Side-chain choices for a minibinder against an HPt domain

This site, on an HPt domain-containing protein from Saccharomycetales, poses a mixed chemical problem: greasy side chains lie beside acidic and small polar ones, so a binder must cover the first without stranding the others away from water. The binder is a helical miniprotein of 67 residues. However reasonable they look, all structures and binding effects here are computed, not measured.

Target sequence: MTTDIINWTIFNELQTMDEDEPGFSKSLIQTFIEQAQEIFKDIDSKLDSKEPDLNSLSSLGHYLKGSAASLGLVKIQEQCERIQNYGLKKNFDGGLNDRNWEDAIKEALEKAREEFVNARSFFSDYYKEEL

Starting binder: MSPRERRRENLRTAEEFILHLWRPRPSEAFAAEFRRFVAQVARDAQDEVDYRLLRILRRAARAYLGD

Structure prediction before any mutation:
């Protein structure tokens, strides 16, 4: 099975719109990158608090899942879904593995950051500029 | 307005809505405006570019508004 960073059906739909509005797809991607960096920082900060607010963490995962899904960023979307569900105390995928919810969210965040680096590298190559 | 001009206007409007949806917790008033825009695009859709935009908009609605 191919391990894809990108859902090409979704990404290609966005790219074809650039024919009618130059910069359309790039603008969405740049905004995603800015949003993701802020959300990652916010999740880190909340996880460092004495009693992390799981519902707030779930909401942040949900927002980033939405923007990742809109761009076809499959791997980031997967980790954001984990953050969303673990913040609701749902072990929907069996991935809790005898950890508390905060530690499971921390792992999902770490994986999302790794996939974010991969996605930025892909976008930089695609647009031929540092994104 | 020509079909090409209508598509450009719709894409600019769509970009504004989508970028605003990516912010935490869009207001109900904003969500209602976005849903109205999606309905307008659906009513006016005539060609493949219109239908692609409609799919993009509906995907955004599902992702952010929980539809």
């Amino acid at each position: 099975m191919t391990t894809d960073i990108i859902n090409w059906t979704i990404f290609n739909e966005l790219q074809t719109m650039d024919e009618d509005e130059p910069g359309f797809s790039k603008s969405l991607i740049q905004t995603f990158i800015e949003q993701a960096q802020e959300i990652f920082k916010d999740i880190d900060s909340k996880l460092d608090s004495k009693e992390p607010d799981l519902n707030s963490l779930s909401s942040l995962g949900h927002y980033l899942k939405g923007s990742a899904a809109s761009l076809g960023l499959v791997k980031i979307q997967e980790q954001c879904e984990r953050i969303q569900n673990y913040g609701l105390k749902k072990n929907f995928d069996g991935g809790l593995n005898d950890r508390n919810w905060e530690d499971a969210i921390k792992e999902a965040l770490e994986k999302a950051r790794e996939e974010f680096v991969n996605a930025r590298s892909f976008f930089s190559d695609y647009y031929k500029e540092e994104l | 307005m020509s079909p090409r001009e209508r598509r450009r206007e719709n894409l600019r409007t769509a970009e504004e809505f989508i970028l605003h949806l990516w912010r935490p917790r869009p207001s109900e008033a904003f969500a209602a405006e976005f849903r109205r825009f999606v309905a307008q695009v659906a009513r006016d859709a005539q060609d493949e570019v219109d239908y692609r935009l409609l799919r993009i908009l509906r995907r955004a609605a599902r992702a952010y508004l929980g539809d």

Each design is compared with the parent, the best binder so far. Swaps are always in the binder, and target residues are labelled as such.

1. What follows from I to R at position 56 and R to Y at position 59? Result: The design is predicted to bind more weakly and has no reliable pose. In the parent's third helix, I56 rests against target L14 and M17, while R59 forms a salt bridge with target E13. Putting a charge on that greasy patch may be the cost.

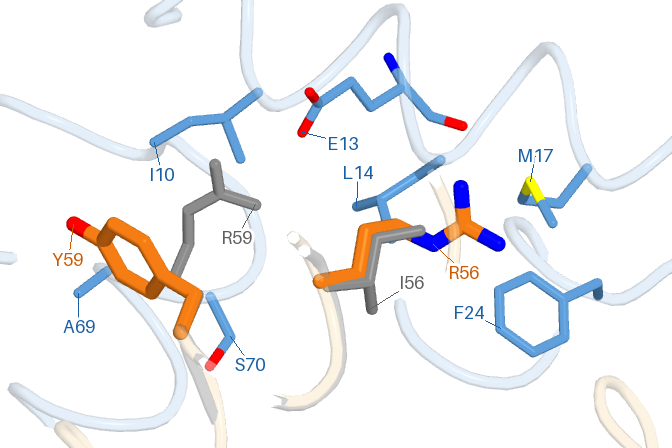
I to R at 56 and R to Y at 59 near target E13, L14 and M17, with old side chains gray, new ones orange and target residues blue. In every panel, a dashed line is a polar contact in that particular model; the text follows the consensus of the predictions, so the two can differ.

2. How do R to E at position 55 and Y to L at position 64 fare? Result: Predicted binding is about the same. Position 55 loses its salt bridge to target E13, and position 64 loses its hydrogen bond to the backbone of target S67 but still touches target G66. Neither polar link appears essential.

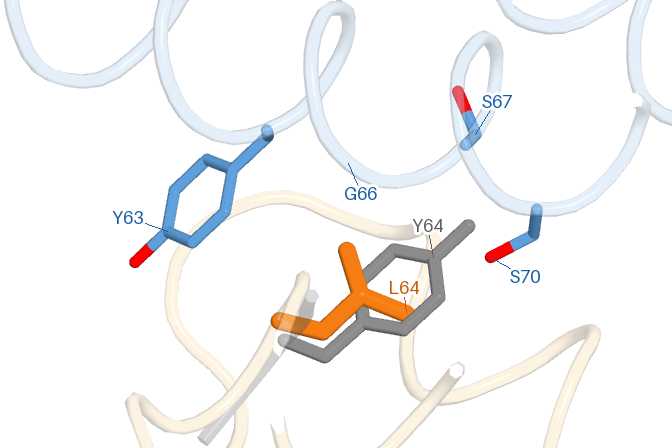
Y to L at 64 beside target Y63, G66 and S67.

3. What about R to Q at position 8 with A to G at position 60? Result: Little change is expected. Before and after, position 8 only grazes target D20 and E21, and position 60 only grazes target S70, so there is probably little to lose.

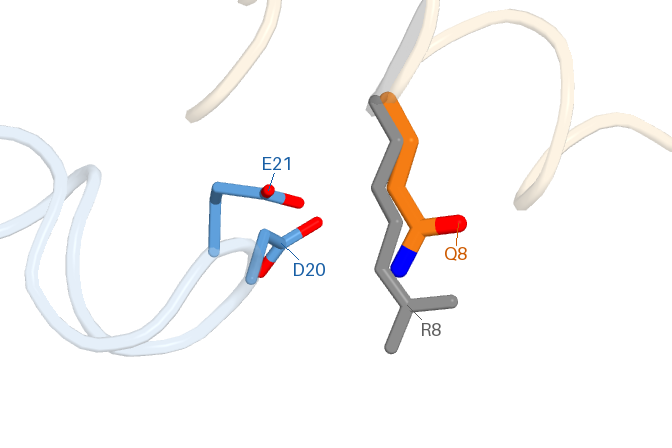
R to Q at 8 near target D20 and E21.

4. Does binding change with R to L at position 8 and L to H at position 11? Result: The pair is expected to hurt, and the binder cannot be placed with confidence. The parent's L11, in the first helix, lies against target M17, D20, E21 and F24. A polar ring may suit the methionine and phenylalanine poorly.

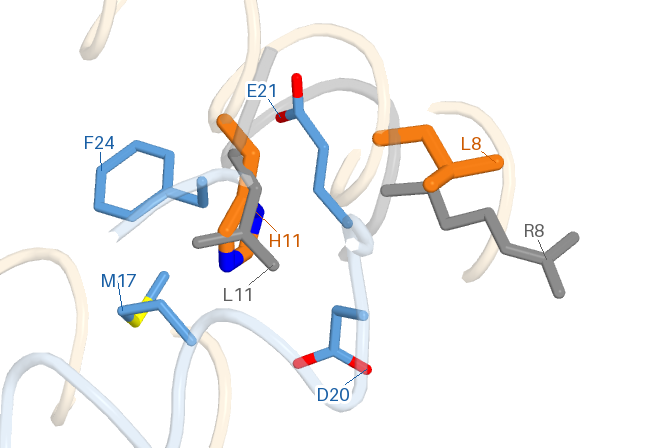
R to L at 8 and L to H at 11 with target M17, D20, E21 and F24.

5. What comes of E to T at position 15 and R to Y at position 55? Result: Weaker binding is predicted, with no dependable pose. The parent's E15 touches target F24 and hydrogen-bonds to target S27, while R55 pairs with target E13. Threonine is shorter and less suited to helices, which may matter, but the swaps are not tested separately.

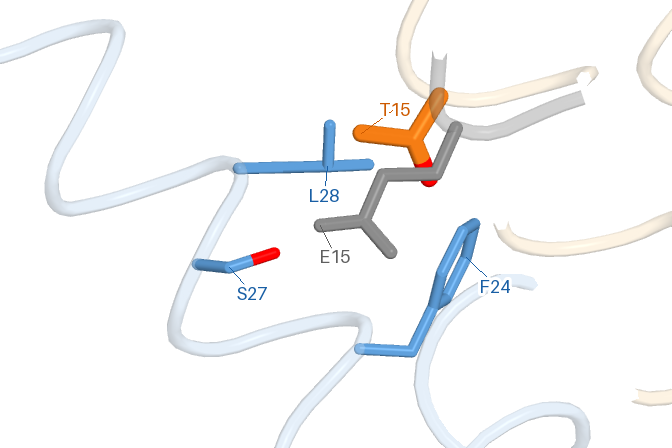
E to T at 15 facing target F24, S27 and L28.

6. How does R to M at position 59 with Y to S at position 64 compare? Result: The design is predicted to bind about as well as the parent. M59 trades target I10 and E13 for target S70, and S64 makes no lasting contact. The contacts do not explain why these losses are tolerated.

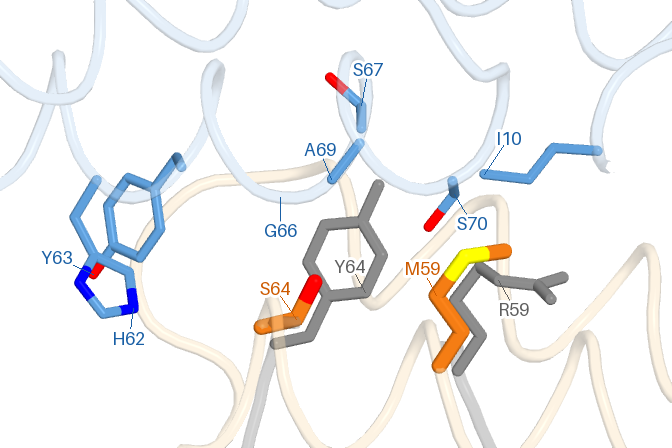
R to M at 59 and Y to S at 64 near target I10, G66, S67 and S70.

7. What happens with V to K at position 49 and R to F at position 59? Result: Predicted binding holds level. Position 49 remains peripheral, and F59 loses the salt bridge, merely brushing target A69. The binder shifts so that its R52 pairs with target D20, which may compensate.

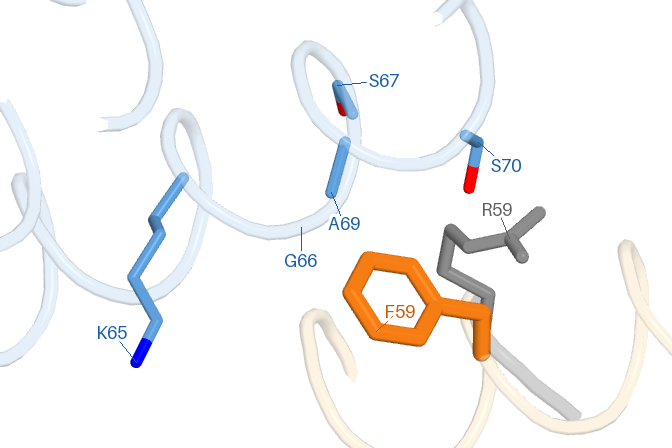
R to F at 59 beside target G66, A69 and S70.

8. What is the effect of L to V at position 11 and W to K at position 22? Result: This design is predicted to bind more tightly and becomes the parent. V11 keeps leucine's partners, while binder R8 now meets target D20 and binder L53 meets target M17. K22 gives up tryptophan's packing on target L28, T31, F32, S67 and L71. Smaller side chains may let the helices settle differently, though neither swap alone can take the credit.

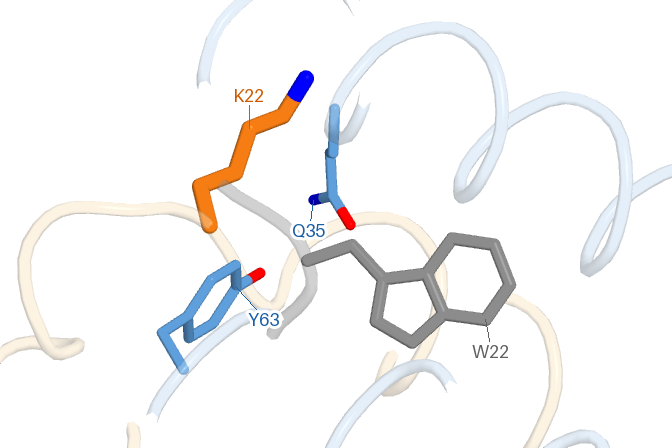
W to K at 22 near target Q35 and Y63.

9. Where do R to Y at position 12 and L to S at position 19 lead? Result: Together they are expected to hurt. Y12 loses the salt bridge to target E21, and S19 scarcely reaches target T31, which leucine covered along with target S27. Both lost charge pairing and lost packing plausibly contribute.

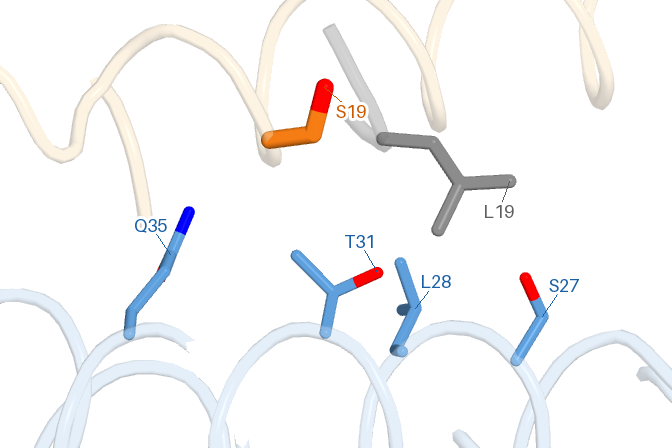
L to S at 19 opposite target S27, L28 and T31.

10. What do R to N at position 7 and L to W at position 21 do? Result: Far weaker binding is predicted, and no trustworthy pose emerges. The parent's R7 only skims target D20, and L21 makes a backbone hydrogen bond with target Q35. These contacts do not explain so large a drop, though tryptophan may crowd the end of the first helix.

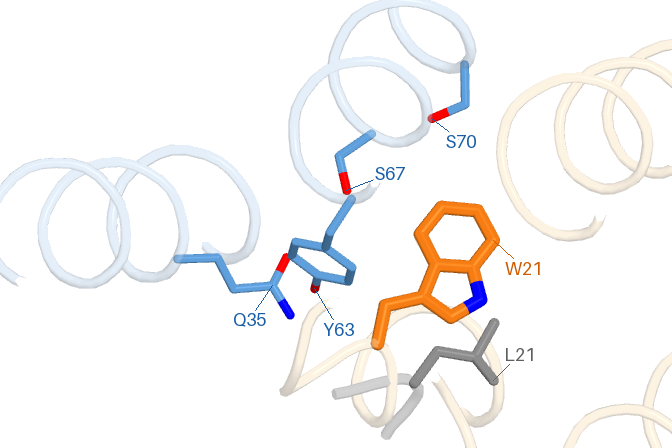
L to W at 21 near target Q35, Y63 and S67.

11. How about V to L at position 49 with I to P at position 56? Result: These swaps are expected to hurt greatly, leaving the pose uncertain. V49 is at the margin, but I56 sits against target L14, M17 and F24. Proline probably both removes that packing and disrupts the third helix, since it cannot donate a backbone hydrogen bond.

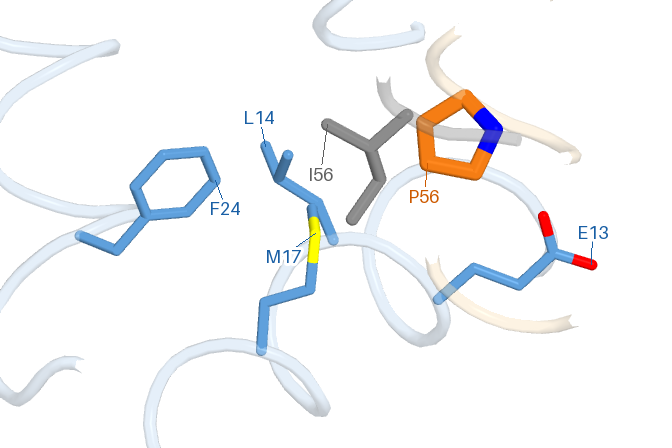
I to P at 56 facing target L14, M17 and F24.

12. What follows from V to F at position 11 and Y to S at position 64? Result: The design is predicted to bind more weakly. F11 still touches target M17 and F24, but the binder shifts and its R12 loses target E21. S64 gives up target Y63 and S67. Since design 6 tolerates that serine, the bulky ring is the likelier cause.

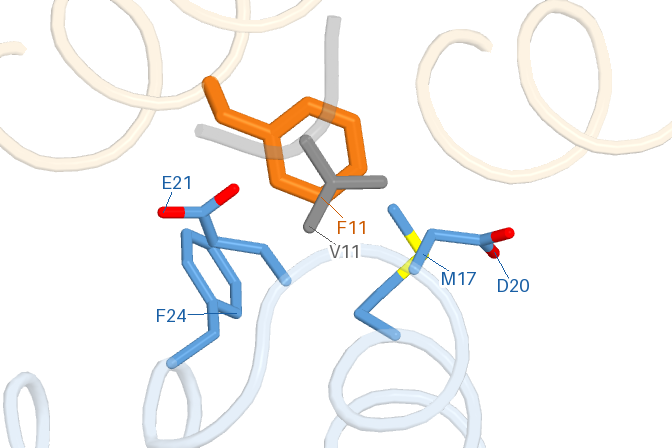
V to F at 11 among target M17, D20, E21 and F24.

13. How do R to P at position 8 and R to L at position 59 fare? Result: Much weaker binding is predicted, without a credible pose. The parent's R8 touches target D20, and R59 contacts target I10, E13 and S70. Other nonpolar residues are tolerated at 59, so suspicion falls on proline within the first helix.

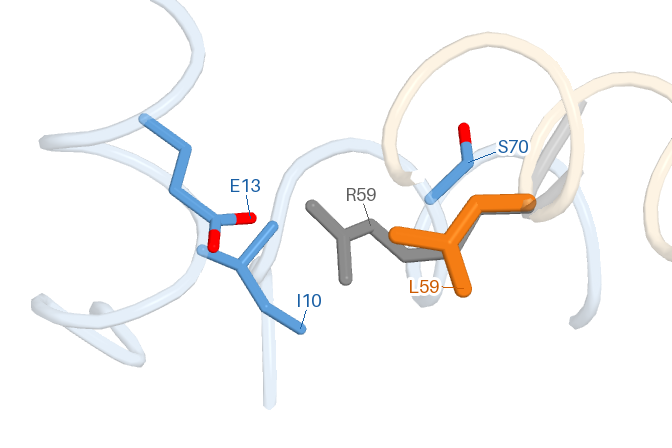
R to L at 59 near target I10, E13 and S70.

14. What about R to K at position 8 and R to S at position 59? Result: The pair is expected to hurt, and the binder's placement is unresolved. Lysine keeps the positive charge near target D20, whereas serine is probably too short to span target I10, E13 and S70 as arginine does.

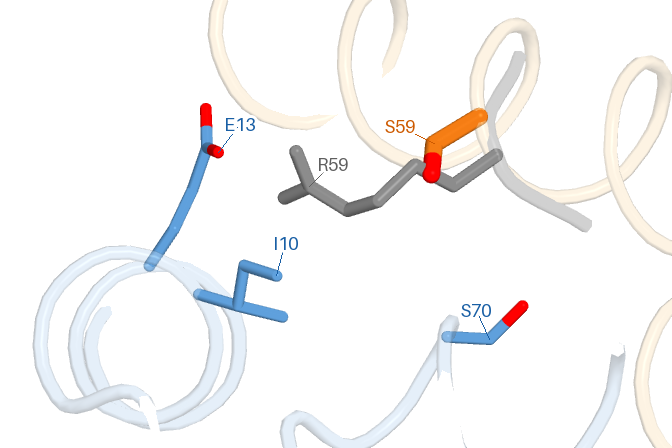
R to S at 59 with target I10, E13 and S70.

15. What comes of K to L at position 22 and P to G at position 24? Result: The design is predicted to bind far more tightly and is the new parent. Where lysine made only glancing contact, L22 nestles against target L28, T31 and S67. In the loop, G24 gains a backbone hydrogen bond to target Y63. Nonpolar packing and a more flexible turn may both contribute.

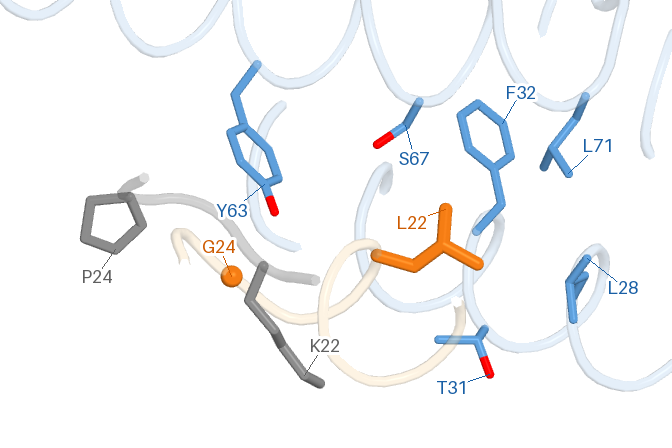
K to L at 22 and P to G at 24 beside target L28, T31, Y63 and S67.

16. Does binding change with E to F at position 15 and V to N at position 49? Result: No real change is predicted. F15 removes a like charge near target E21 and reaches target L28, but forfeits the hydrogen bond to target S27, so the effects may cancel. N49 stays at the fringe.

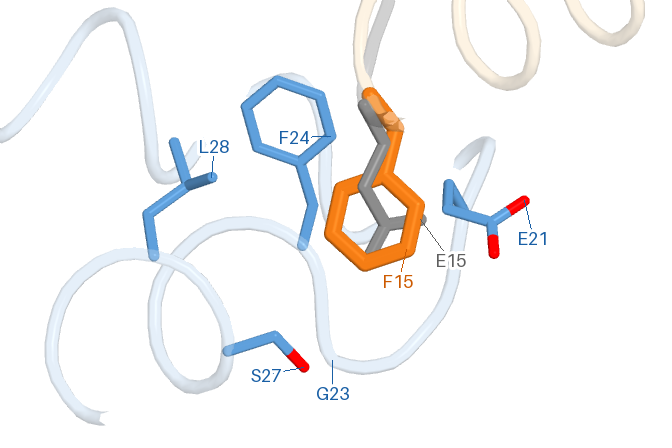
E to F at 15 against target E21, F24, S27 and L28.

17. What happens with L to F at position 22 and A to K at position 63? Result: The combination is expected to hurt badly. F22 keeps leucine's partners and adds target F32, S70 and L71, while position 63 moves from target G66 to target A69. Lysine may be too large there, or the ring may fit poorly despite its extra contacts.

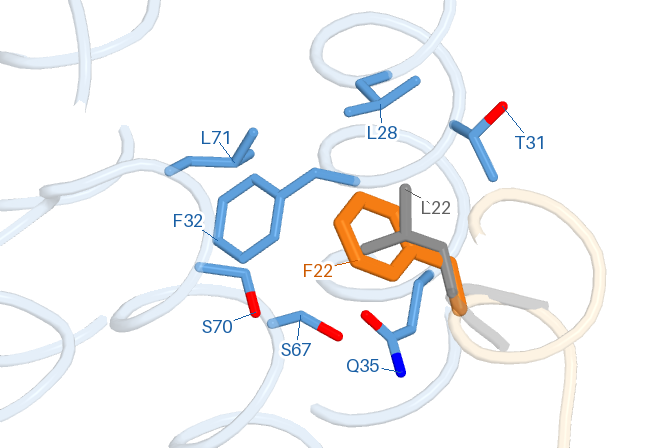
L to F at 22 among target L28, T31, F32, S67 and L71.

18. Where do R to P at position 25 and Y to L at position 64 lead? Result: They are expected to help, and both pass into the parent. P25 loses a hydrogen bond to the backbone of target S59 but stays against target Y63. L64 loses a hydrogen bond to target S67 yet covers target Y63, G66 and S67. Proline may steady the loop while leucine suits this shallow surface.

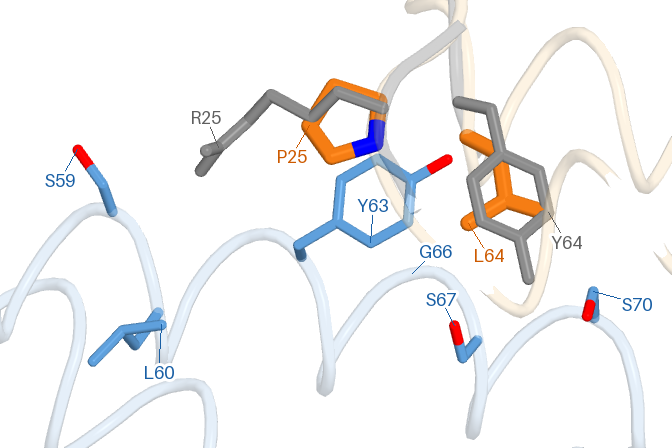
R to P at 25 and Y to L at 64 near target S59, Y63, G66 and S67.

19. What do R to M at position 23 and V to R at position 49 do? Result: Predicted binding is essentially unchanged, so the parent stays. M23 leans on target Q35, replacing a backbone hydrogen bond there and contact with target T31. R49 finds no steady partner.

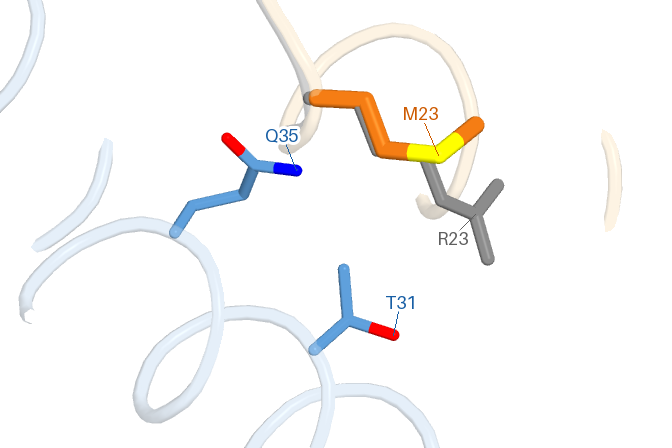
R to M at 23 beside target T31 and Q35.

The best overall is design 18, predicted to bind far more tightly than the start. It carries V11, L22, G24, P25 and L64.

Final binder: MSPRERRRENVRTAEEFILHLLRGPPSEAFAAEFRRFVAQVARDAQDEVDYRLLRILRRAARALLGD

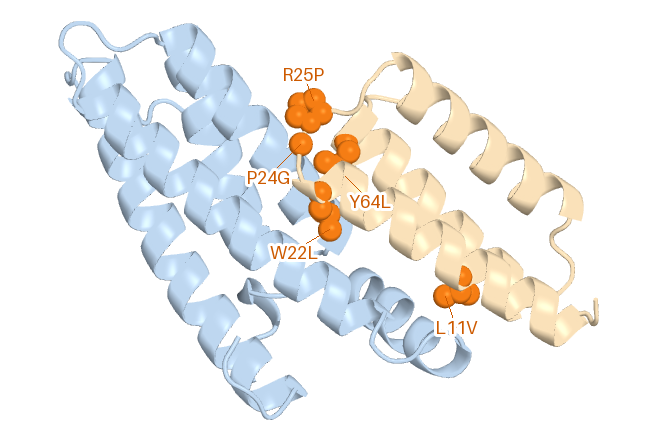
The final complex, with the target pale blue, the binder pale orange and side chains that differ from the start as orange spheres.

For this target, the predictions favor moderately sized aliphatic side chains on two binder helices. V11 and I56 flank target M17, while I18, L19 and L22 gather around target L28, and A63 and L64 cover target G66. They also favor a loop with G24 and P25 against target Y63. Binder R12 pairs with target E21, and binder R55 and R59 with target E13, although either of the latter bridges can sometimes be spared.

Because the swaps come in pairs, individual cautions are inferences. The predictions disfavor proline inside the helices, rings at position 11, charge at 56, tryptophan at 21, serine at 19 or 59, and phenylalanine at 22 combined with lysine at 63.